# A nanobody against nicotinamide-nucleotide adenylyltransferase

A lysine on a helix stands between a nonpolar patch and a pair of glutamates at this site on the target, nicotinamide-nucleotide adenylyltransferase from Thermoproteota. All structures and binding effects here are computed, and none is measured.

Target sequence: MVRRTLFFGRFQPFHLGHLMVVKWALEERKYDEIVIMVGMASESHTPRNPFTAGERIWMIREALREAGIDLSRIITATLPTMEVHVGAAHYVLTHVPPVESIITRNPVIARVFREAGIKVEKPPAFNRNELRGEHIRRLIAAGGAWEHLVPPAVVRIIREIDGVARIREITTED

Starting nanobody: DVQLQASGGGSVQAGGSLRLSCVASQNVSKFNELGWYRQVPGSQRERVALIYLNLTMTAGSVEGRFTISRDNAKNSIYLQMNNLKPEDSAVYYCRAQNGRSYWGQGTQVTVSS

Modelled complex:
Amino acid sequence: MVRRTLFFGRFQPFHLGHLMVVKWALEERKYDEIVIMVGMASESHTPRNPFTAGERIWMIREALREAGIDLSRIITATLPTMEVHVGAAHYVLTHVPPVESIITRNPVIARVFREAGIKVEKPPAFNRNELRGEHIRRLIAAGGAWEHLVPPAVVRIIREIDGVARIREITTED
Amino acid sequence: DVQLQASGGGSVQAGGSLRLSCVASQNVSKFNELGWYRQVPGSQRERVALIYLNLTMTAGSVEGRFTISRDNAKNSIYLQMNNLKPEDSAVYYCRAQNGRSYWGQGTQVTVSS
């Protein structure tokens, strides 16, 4: 049986902490496949969700390729919203192949999935205060140093789509 | 064309320490990932520690006991192993990767009770 796990997040953008969780799932927890589900997939060009779901998937796949991960082990999926408070586990699970577990440190998500009979994997905390999407987006908007917080492939994609300018324009009033 | 030479293994009593070294034939800063793996006969290799770019991760089984580091000036990767247990006995391999993987030849660690 294929051992498959679910990693659910917004990935705005995919950063080094996210990449380390994927490596941990595949290399230490020995899952055959990981489903990386992009939440709030219908929202883009907002301060909290500047990148489209397609751009986020592109960032994820290129970052994992750069890290030497066999992409045949990676399944990407989308969820239009993150409003998954009630009945959320079953709703989320309809969007993915069967998974034996979910990777999360969020206690509410952990409880909801545990009640649905899905094992919860708590990943190591990569506890740099800097490895958070909000912090990275704030640095980009302010002209601060952000490139070292994301995989090099993500830097290149953000530059290619003019993402720095996008974030600055949608975050500030001219 | 990249060679890795691991050393520093040996026999030690439980509770003891060892420091493994791995010298690369090229500058270790050229690699996105550096790591240490171990293998017990009849089992698959398992990762015990890695550095990816500037982040480190250690396996849960050795957390708090093993520390990976590098020294770019010496083209070297290290594994500091403290509070060793008999279950840590294995052949330890270093690895370097930047798209393609390169492995050292391994160094034996034996921990006696």

Numbering is sequential along each chain, and residues belong to the binder unless marked as the target's. At the start, E33 forms a salt bridge with that lysine, target K23, and framework R47 pairs with target E27 and E28. CDR2 covers the patch around target L16 and M20. Each variant is built on the best design so far, called the template.

## The loops at the rim

The first variant is T56->I + N98->G. T56 in CDR2 grazes target M20 and F126, while N98 in CDR3 has no lasting contact. When these changes enter the starting design, predicted binding improves, and both are kept. Neither position gains a contact, though Q97 moves its hydrogen bond from the backbone of target A67 to that of target E66. The contacts do not clearly explain the gain.

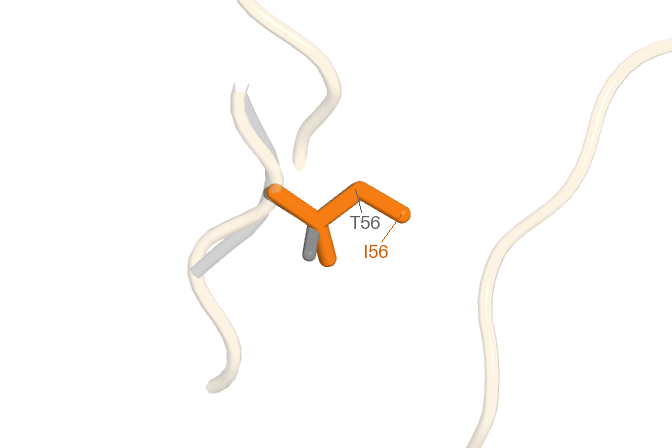
T56->I, with the old side chain gray and the new one orange; target residues, blue in close-ups, are too distant to appear here. Each close-up shows one of several predicted models, with close polar atoms joined by dashes; the description keeps to bonds found in a majority of the models.

In N32->V + L53->G, the CDR1 asparagine brushes target E66 and the CDR2 leucine rests on target L16 and P152. If this pair is built in, the target is expected to find the binder a far looser partner. Neither new residue holds a contact, and the pose shifts. Losing the leucine's nonpolar surface is a likely cause, though the changes are not separated.

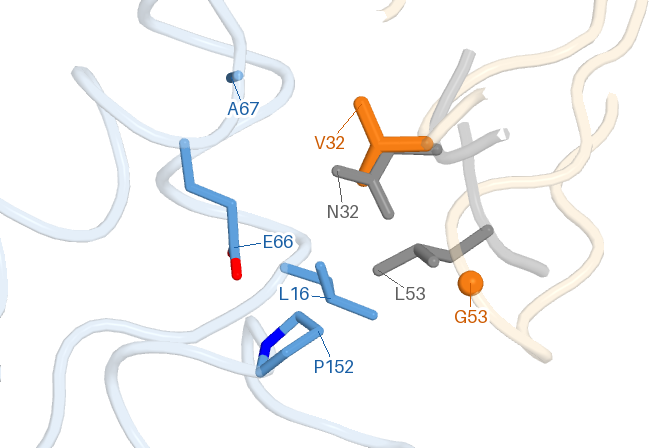
L53->G and N32->V, with target L16, E66, A67 and P152.

N54->T + Q97->Y alters a light touch on target H148 and the hydrogen bond to target E66. If we introduce it, we see tighter predicted binding, and this variant becomes the template. Y97 lies against target A67 and G68, while T54 only skims target L16 and H148. Such small target residues plausibly leave a flat surface for the ring, although T54 may contribute too.

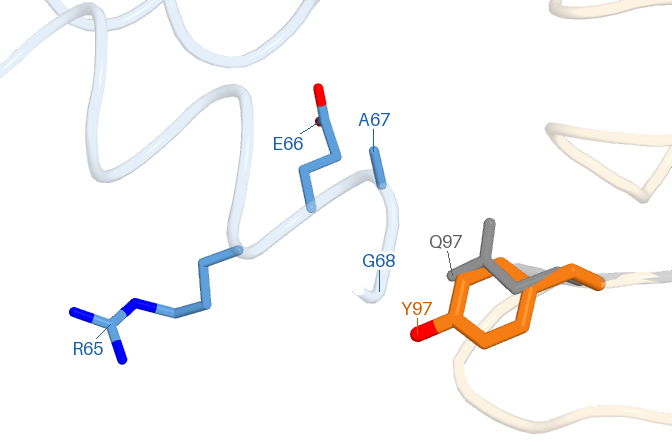
Q97->Y, with target R65, E66, A67 and G68.

## CDR2 over the nonpolar patch

M57->F + Y97->I replaces the methionine spanning target M20, K23, W24 and F126, and the tyrosine on target A67 and G68. When both enter the template, predicted binding declines sharply. No reliable pose emerges, so contacts cannot explain the loss. A rigid ring may fit poorly where methionine can bend, and isoleucine lacks tyrosine's flat face.

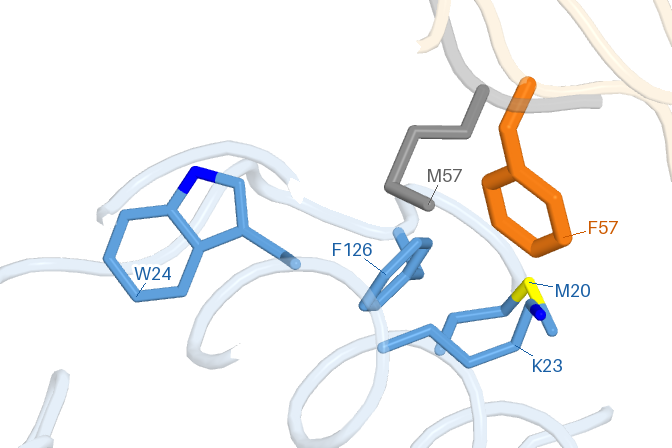
M57->F, with target M20, K23, W24 and F126.

Next is L50->E + Y52->N + Y97->H. L50 touches target M20, Y52 reaches target L16, L19, M20 and A67, and Y97 covers target A67 and G68. With these changes, the target is predicted to find a much looser partner. E50 forms a salt bridge with target K23, and H97 hydrogen-bonds to the backbone of target A67 and G68. However, N52 retains only target M20, R47 loses its bridge to target E28, and R95 sits near the like charge of target K23. The new polar bonds apparently cannot repay these costs.

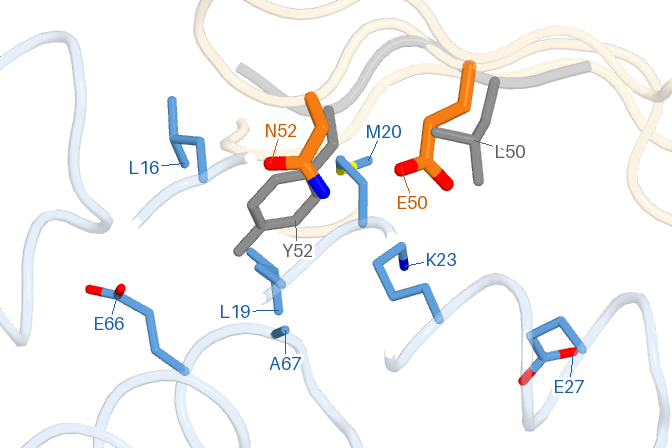
Y52->N and L50->E, with target L16, L19, M20, K23, E27 and A67.

Y52->L + L53->Y swaps that broadly packed tyrosine with its neighbour, which rests on target P152. If we make the swap, we see far looser modelled binding. L52 contacts target L19, M20 and K23, while Y53 meets target L16 and P152 and hydrogen-bonds to target E66. G60 loses its backbone hydrogen bond to target E28. The composition is unchanged, so the placement of the ring seems to matter.

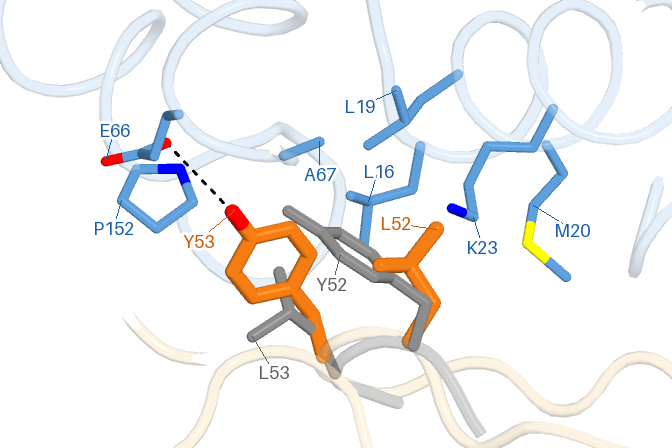
Y52->L and L53->Y, with target L16, L19, M20, K23, E66 and P152.

## The charged flank and the neighbouring loops

E33->D + A59->G shortens the partner of target K23 and removes a methyl group that grazes target E28. When the template takes these changes, predicted binding declines. D33 keeps the salt bridge and avoids the like charge of target E27, but R47 loses its bridge to target E28. That loss, or a more flexible backbone at G59, may outweigh the relief.

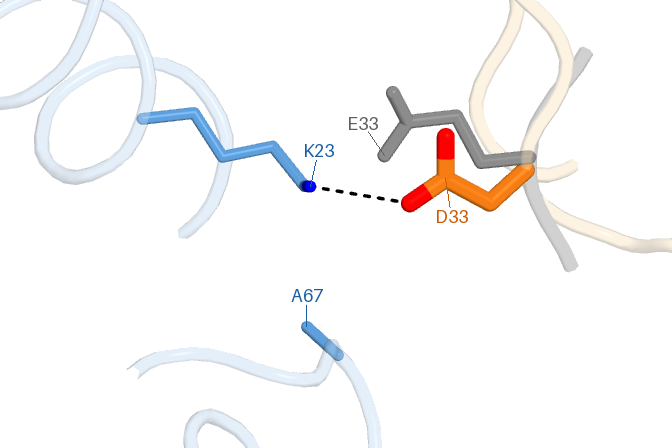
E33->D, with target K23 and A67.

Y52->G + L55->W + Y97->H replaces both contacting tyrosines and the leucine lying on target L16, M20 and L131. If these are engineered in, the target should, by prediction, find a far looser partner. The model settles on no dependable pose. Glycine probably leaves a gap over the patch, and tryptophan may crowd the space beside it.

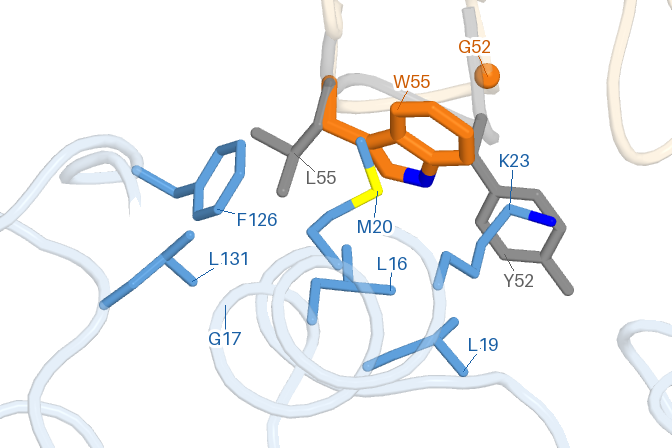
L55->W and Y52->G laid onto the template's pose, with target L16, L19, M20, K23, F126 and L131.

In V28->I + T58->D + Y97->M, the binder's V28 has no stable contact, T58 brushes target E28, and Y97 covers target A67 and G68. If we introduce all three, we see looser predicted binding. I28 stays out of contact, and M97 keeps target A67 but not G68. Reduced coverage could explain the decline, as could placing the acidic D58 near target E28.

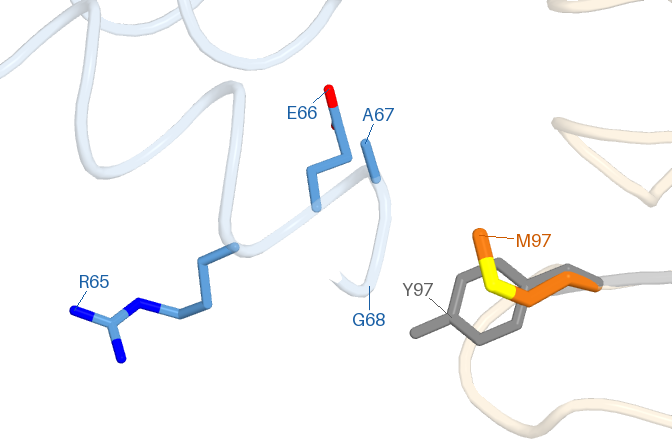
Y97->M, with target R65, E66, A67 and G68.

## Around target M20

L50->D + M57->V + Y97->N changes two residues that touch target M20, along with the CDR3 ring. When it is introduced, computed binding falls steeply, with no trustworthy pose to inspect. Valine may be too short to reach target W24 and F126 as methionine does, and aspartate is costly to bury against a nonpolar surface.

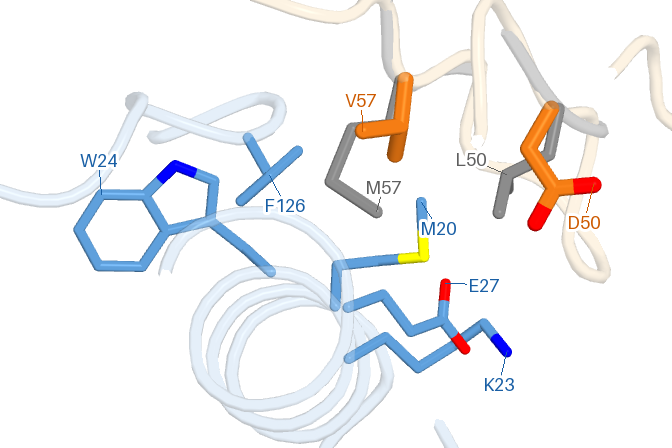
M57->V and L50->D laid onto the template's pose, with target M20, K23, W24, E27 and F126.

L50->Y + Y52->S + L55->R replaces side chains that all converge on target M20. If these go in, the target is expected to find a much looser partner. The binder's placement becomes uncertain. Added bulk, a missing ring and a charge on the nonpolar patch are all plausible causes.

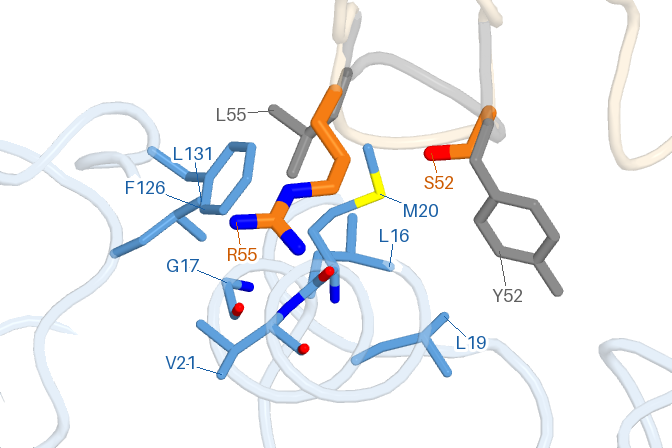
L55->R and Y52->S laid onto the template's pose, with target L16, L19, M20, F126 and L131.

L50->R + Y97->S removes the leucine on target M20 and the ring on target A67 and G68. If we make both changes, we see far looser predicted binding. With no well-defined pose, the reasons are tentative: arginine could repel target K23, and serine offers little surface for packing.

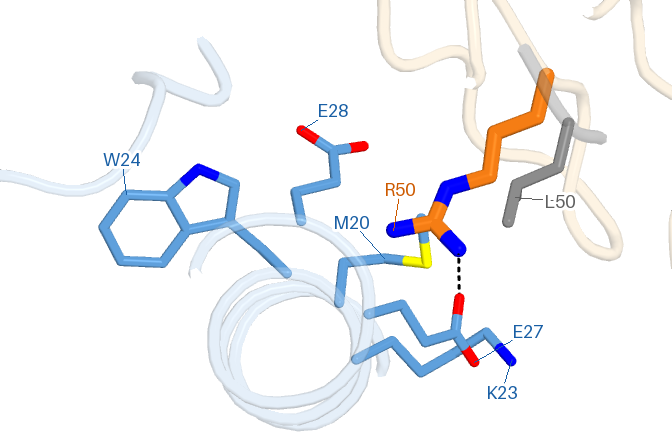
L50->R, with target M20, K23, W24, E27 and E28.

## From target L16 to F126

In N32->L + L55->V + T58->N, the two polar residues lightly touch target E66 and E28, respectively, and L55 sits on target L16, M20 and L131. When these changes enter the template, predicted binding improves, and all three are carried forward. L32 packs against target E66, V55 trades target L131 for F126, and N58 remains peripheral. Y52 adds target K23 and Y97 gains hydrogen bonds to the backbone of target E66 and G68, while L50 leaves target M20. The loops seem to seat better together, but no single change can take the credit.

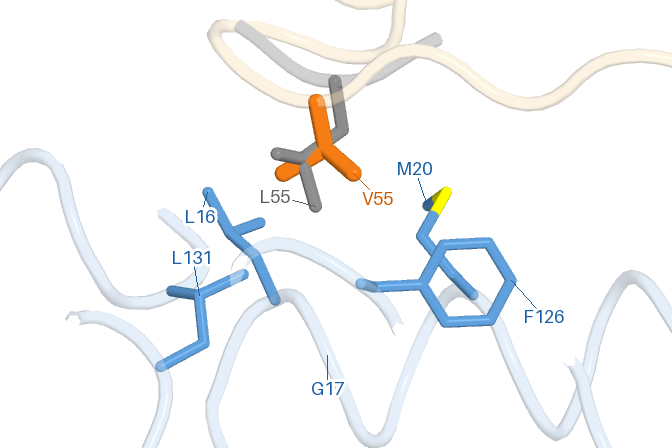
L55->V, with target L16, G17, M20, F126 and L131.

Y52->V + T54->M replaces the ring now touching target L16, L19, M20, K23 and A67, and a threonine that skims target L16, N127 and H148. If both are built in, the target is predicted to find a far looser partner. V52 keeps only target M20 and K23. M54 picks up target L16 and L32 reaches target A67, but these scattered contacts seem a poor substitute for one continuous ring.

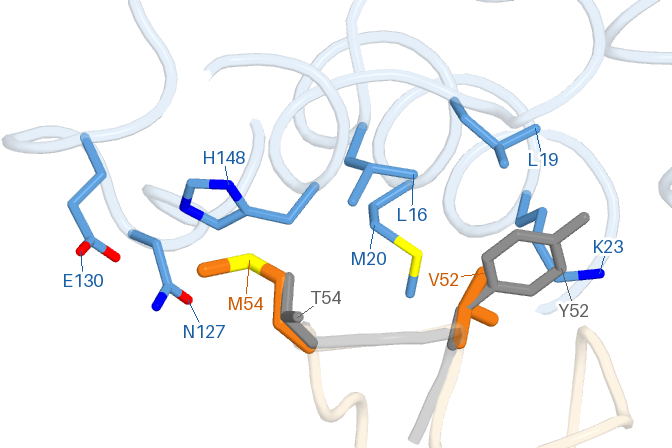
Y52->V and T54->M, with target L16, L19, M20, K23, N127 and H148.

For L53->G + M57->W + N58->R, the leucine rests on target L16 and P152, the methionine meets target K23, W24 and F126, and the asparagine grazes target E28. If we introduce the set, we see much looser modelled binding. G53 and R58 hold no contact. W57 lies on target M20, E28 and F126, and G60 loses its hydrogen bond to target E28. The missing leucine and the bulky indole may both contribute.

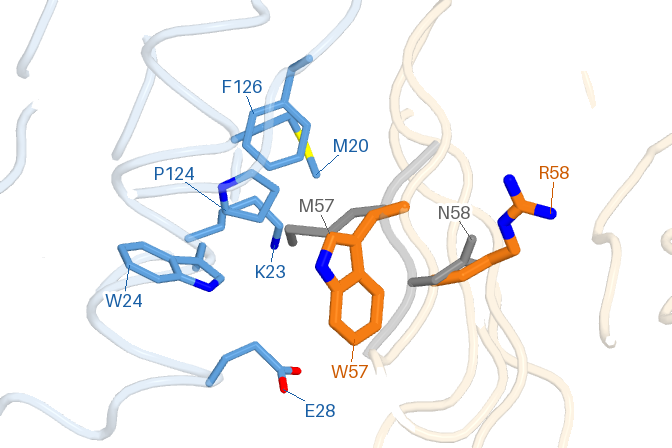
M57->W and N58->R, with target M20, K23, W24, E28 and F126.

Y52->T + L53->N + I56->Y alters two residues covering target L16 and an isoleucine that brushes target F126. When it is introduced, predicted binding drops sharply, and no convincing pose is found. Smaller, polar side chains at 52 and 53 probably cover the patch poorly, while the effect of Y56 is unresolved.

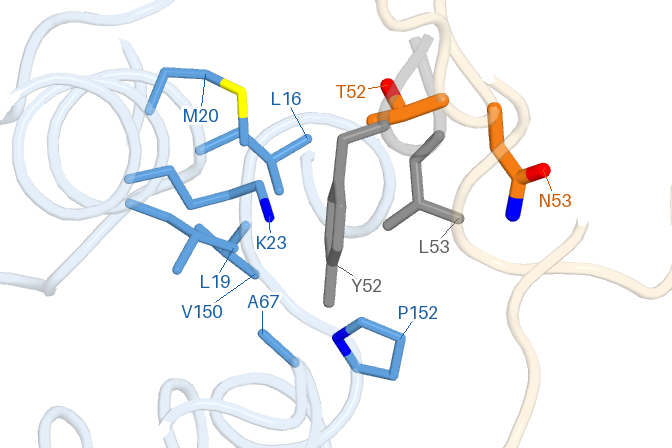
Y52->T and L53->N laid onto the template's pose, with target L16, L19, M20, K23, A67 and P152.

Y52->R + L53->D + I56->L revisits the same positions and contacts. If these changes are made, the target is expected to find a far looser partner. The pose is again undetermined. Burying arginine and aspartate on nonpolar surface would strip away their water, a likelier cause than the mild change at 56.

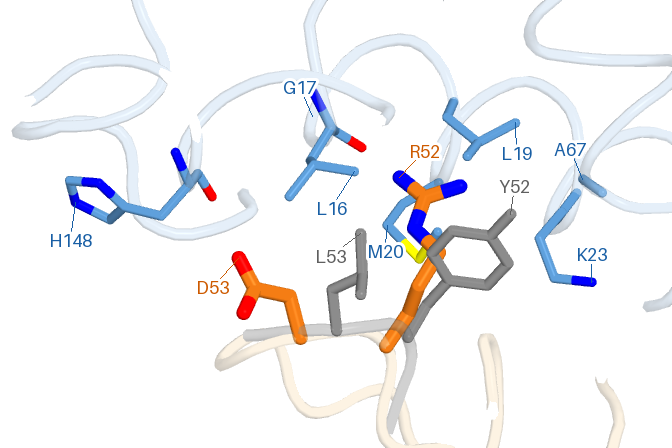
Y52->R and L53->D laid onto the template's pose, with target L16, L19, M20, K23, A67 and H148.

## Beside target K23 and E28

E33->D + A59->N changes the salt-bridge partner of target K23 and the alanine grazing target E28. If we introduce the pair, we see roughly steady predicted binding, and the template stays. D33 keeps the bridge and N59 packs against target E28, while Y97 loses its hydrogen bond to target E66. Aspartate appears tolerable here, which casts suspicion on G59 in the earlier pairing, although the templates differ.

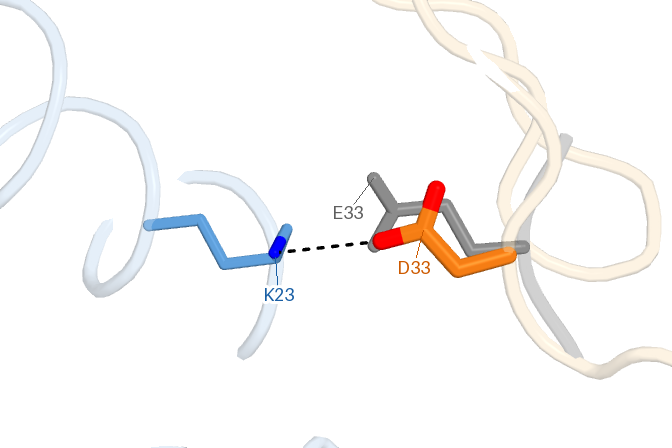
E33->D, with target K23.

## The whole interface

The best design carries N32->L + N54->T + L55->V + T56->I + T58->N + Q97->Y + N98->G. It is predicted to bind far better than the start, and its interface is modelled with confidence.

Final sequence: DVQLQASGGGSVQAGGSLRLSCVASQNVSKFLELGWYRQVPGSQRERVALIYLTVIMNAGSVEGRFTISRDNAKNSIYLQMNNLKPEDSAVYYCRAYGGRSYWGQGTQVTVSS

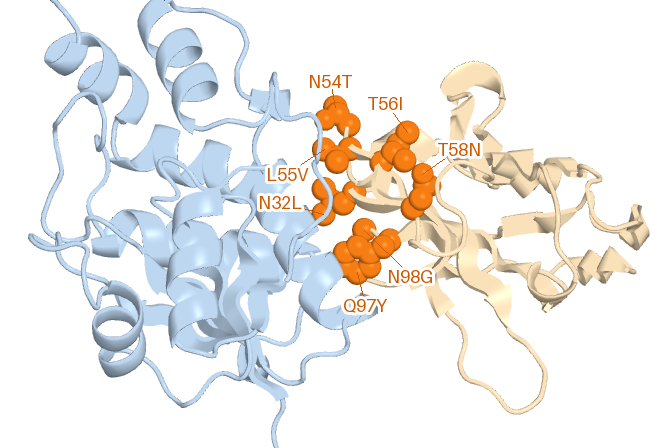
The final complex, with the target pale blue, the binder pale orange and the side chains that differ from the start as orange spheres.

The predictions favor a nonpolar CDR2 of closely matched shape. Tyrosine at 52 spans target L16, L19, M20, K23 and A67, and leucine at 53 covers target L16 and P152. A modest aliphatic residue such as valine suits 55, and flexible methionine at 57 reaches target W24 and F126.

At the rim, they favor leucine at 32 and tyrosine at 97, where a flat ring and hydrogen bonds complement target E66 to G68. On the charged flank, an acid at 33 pairs with target K23, R47 pairs with target E27 and E28, and the backbone of G60 bonds to target E28.

Because the changes come in groups, the cautions describe patterns. Every variant replacing Y52, L53, M57 or Y97 is predicted to bind worse, as is every one placing a charge or an aromatic ring at 50 or 55. The predictions favor keeping those positions intact and avoiding any trade of central nonpolar packing for extra polar bonds.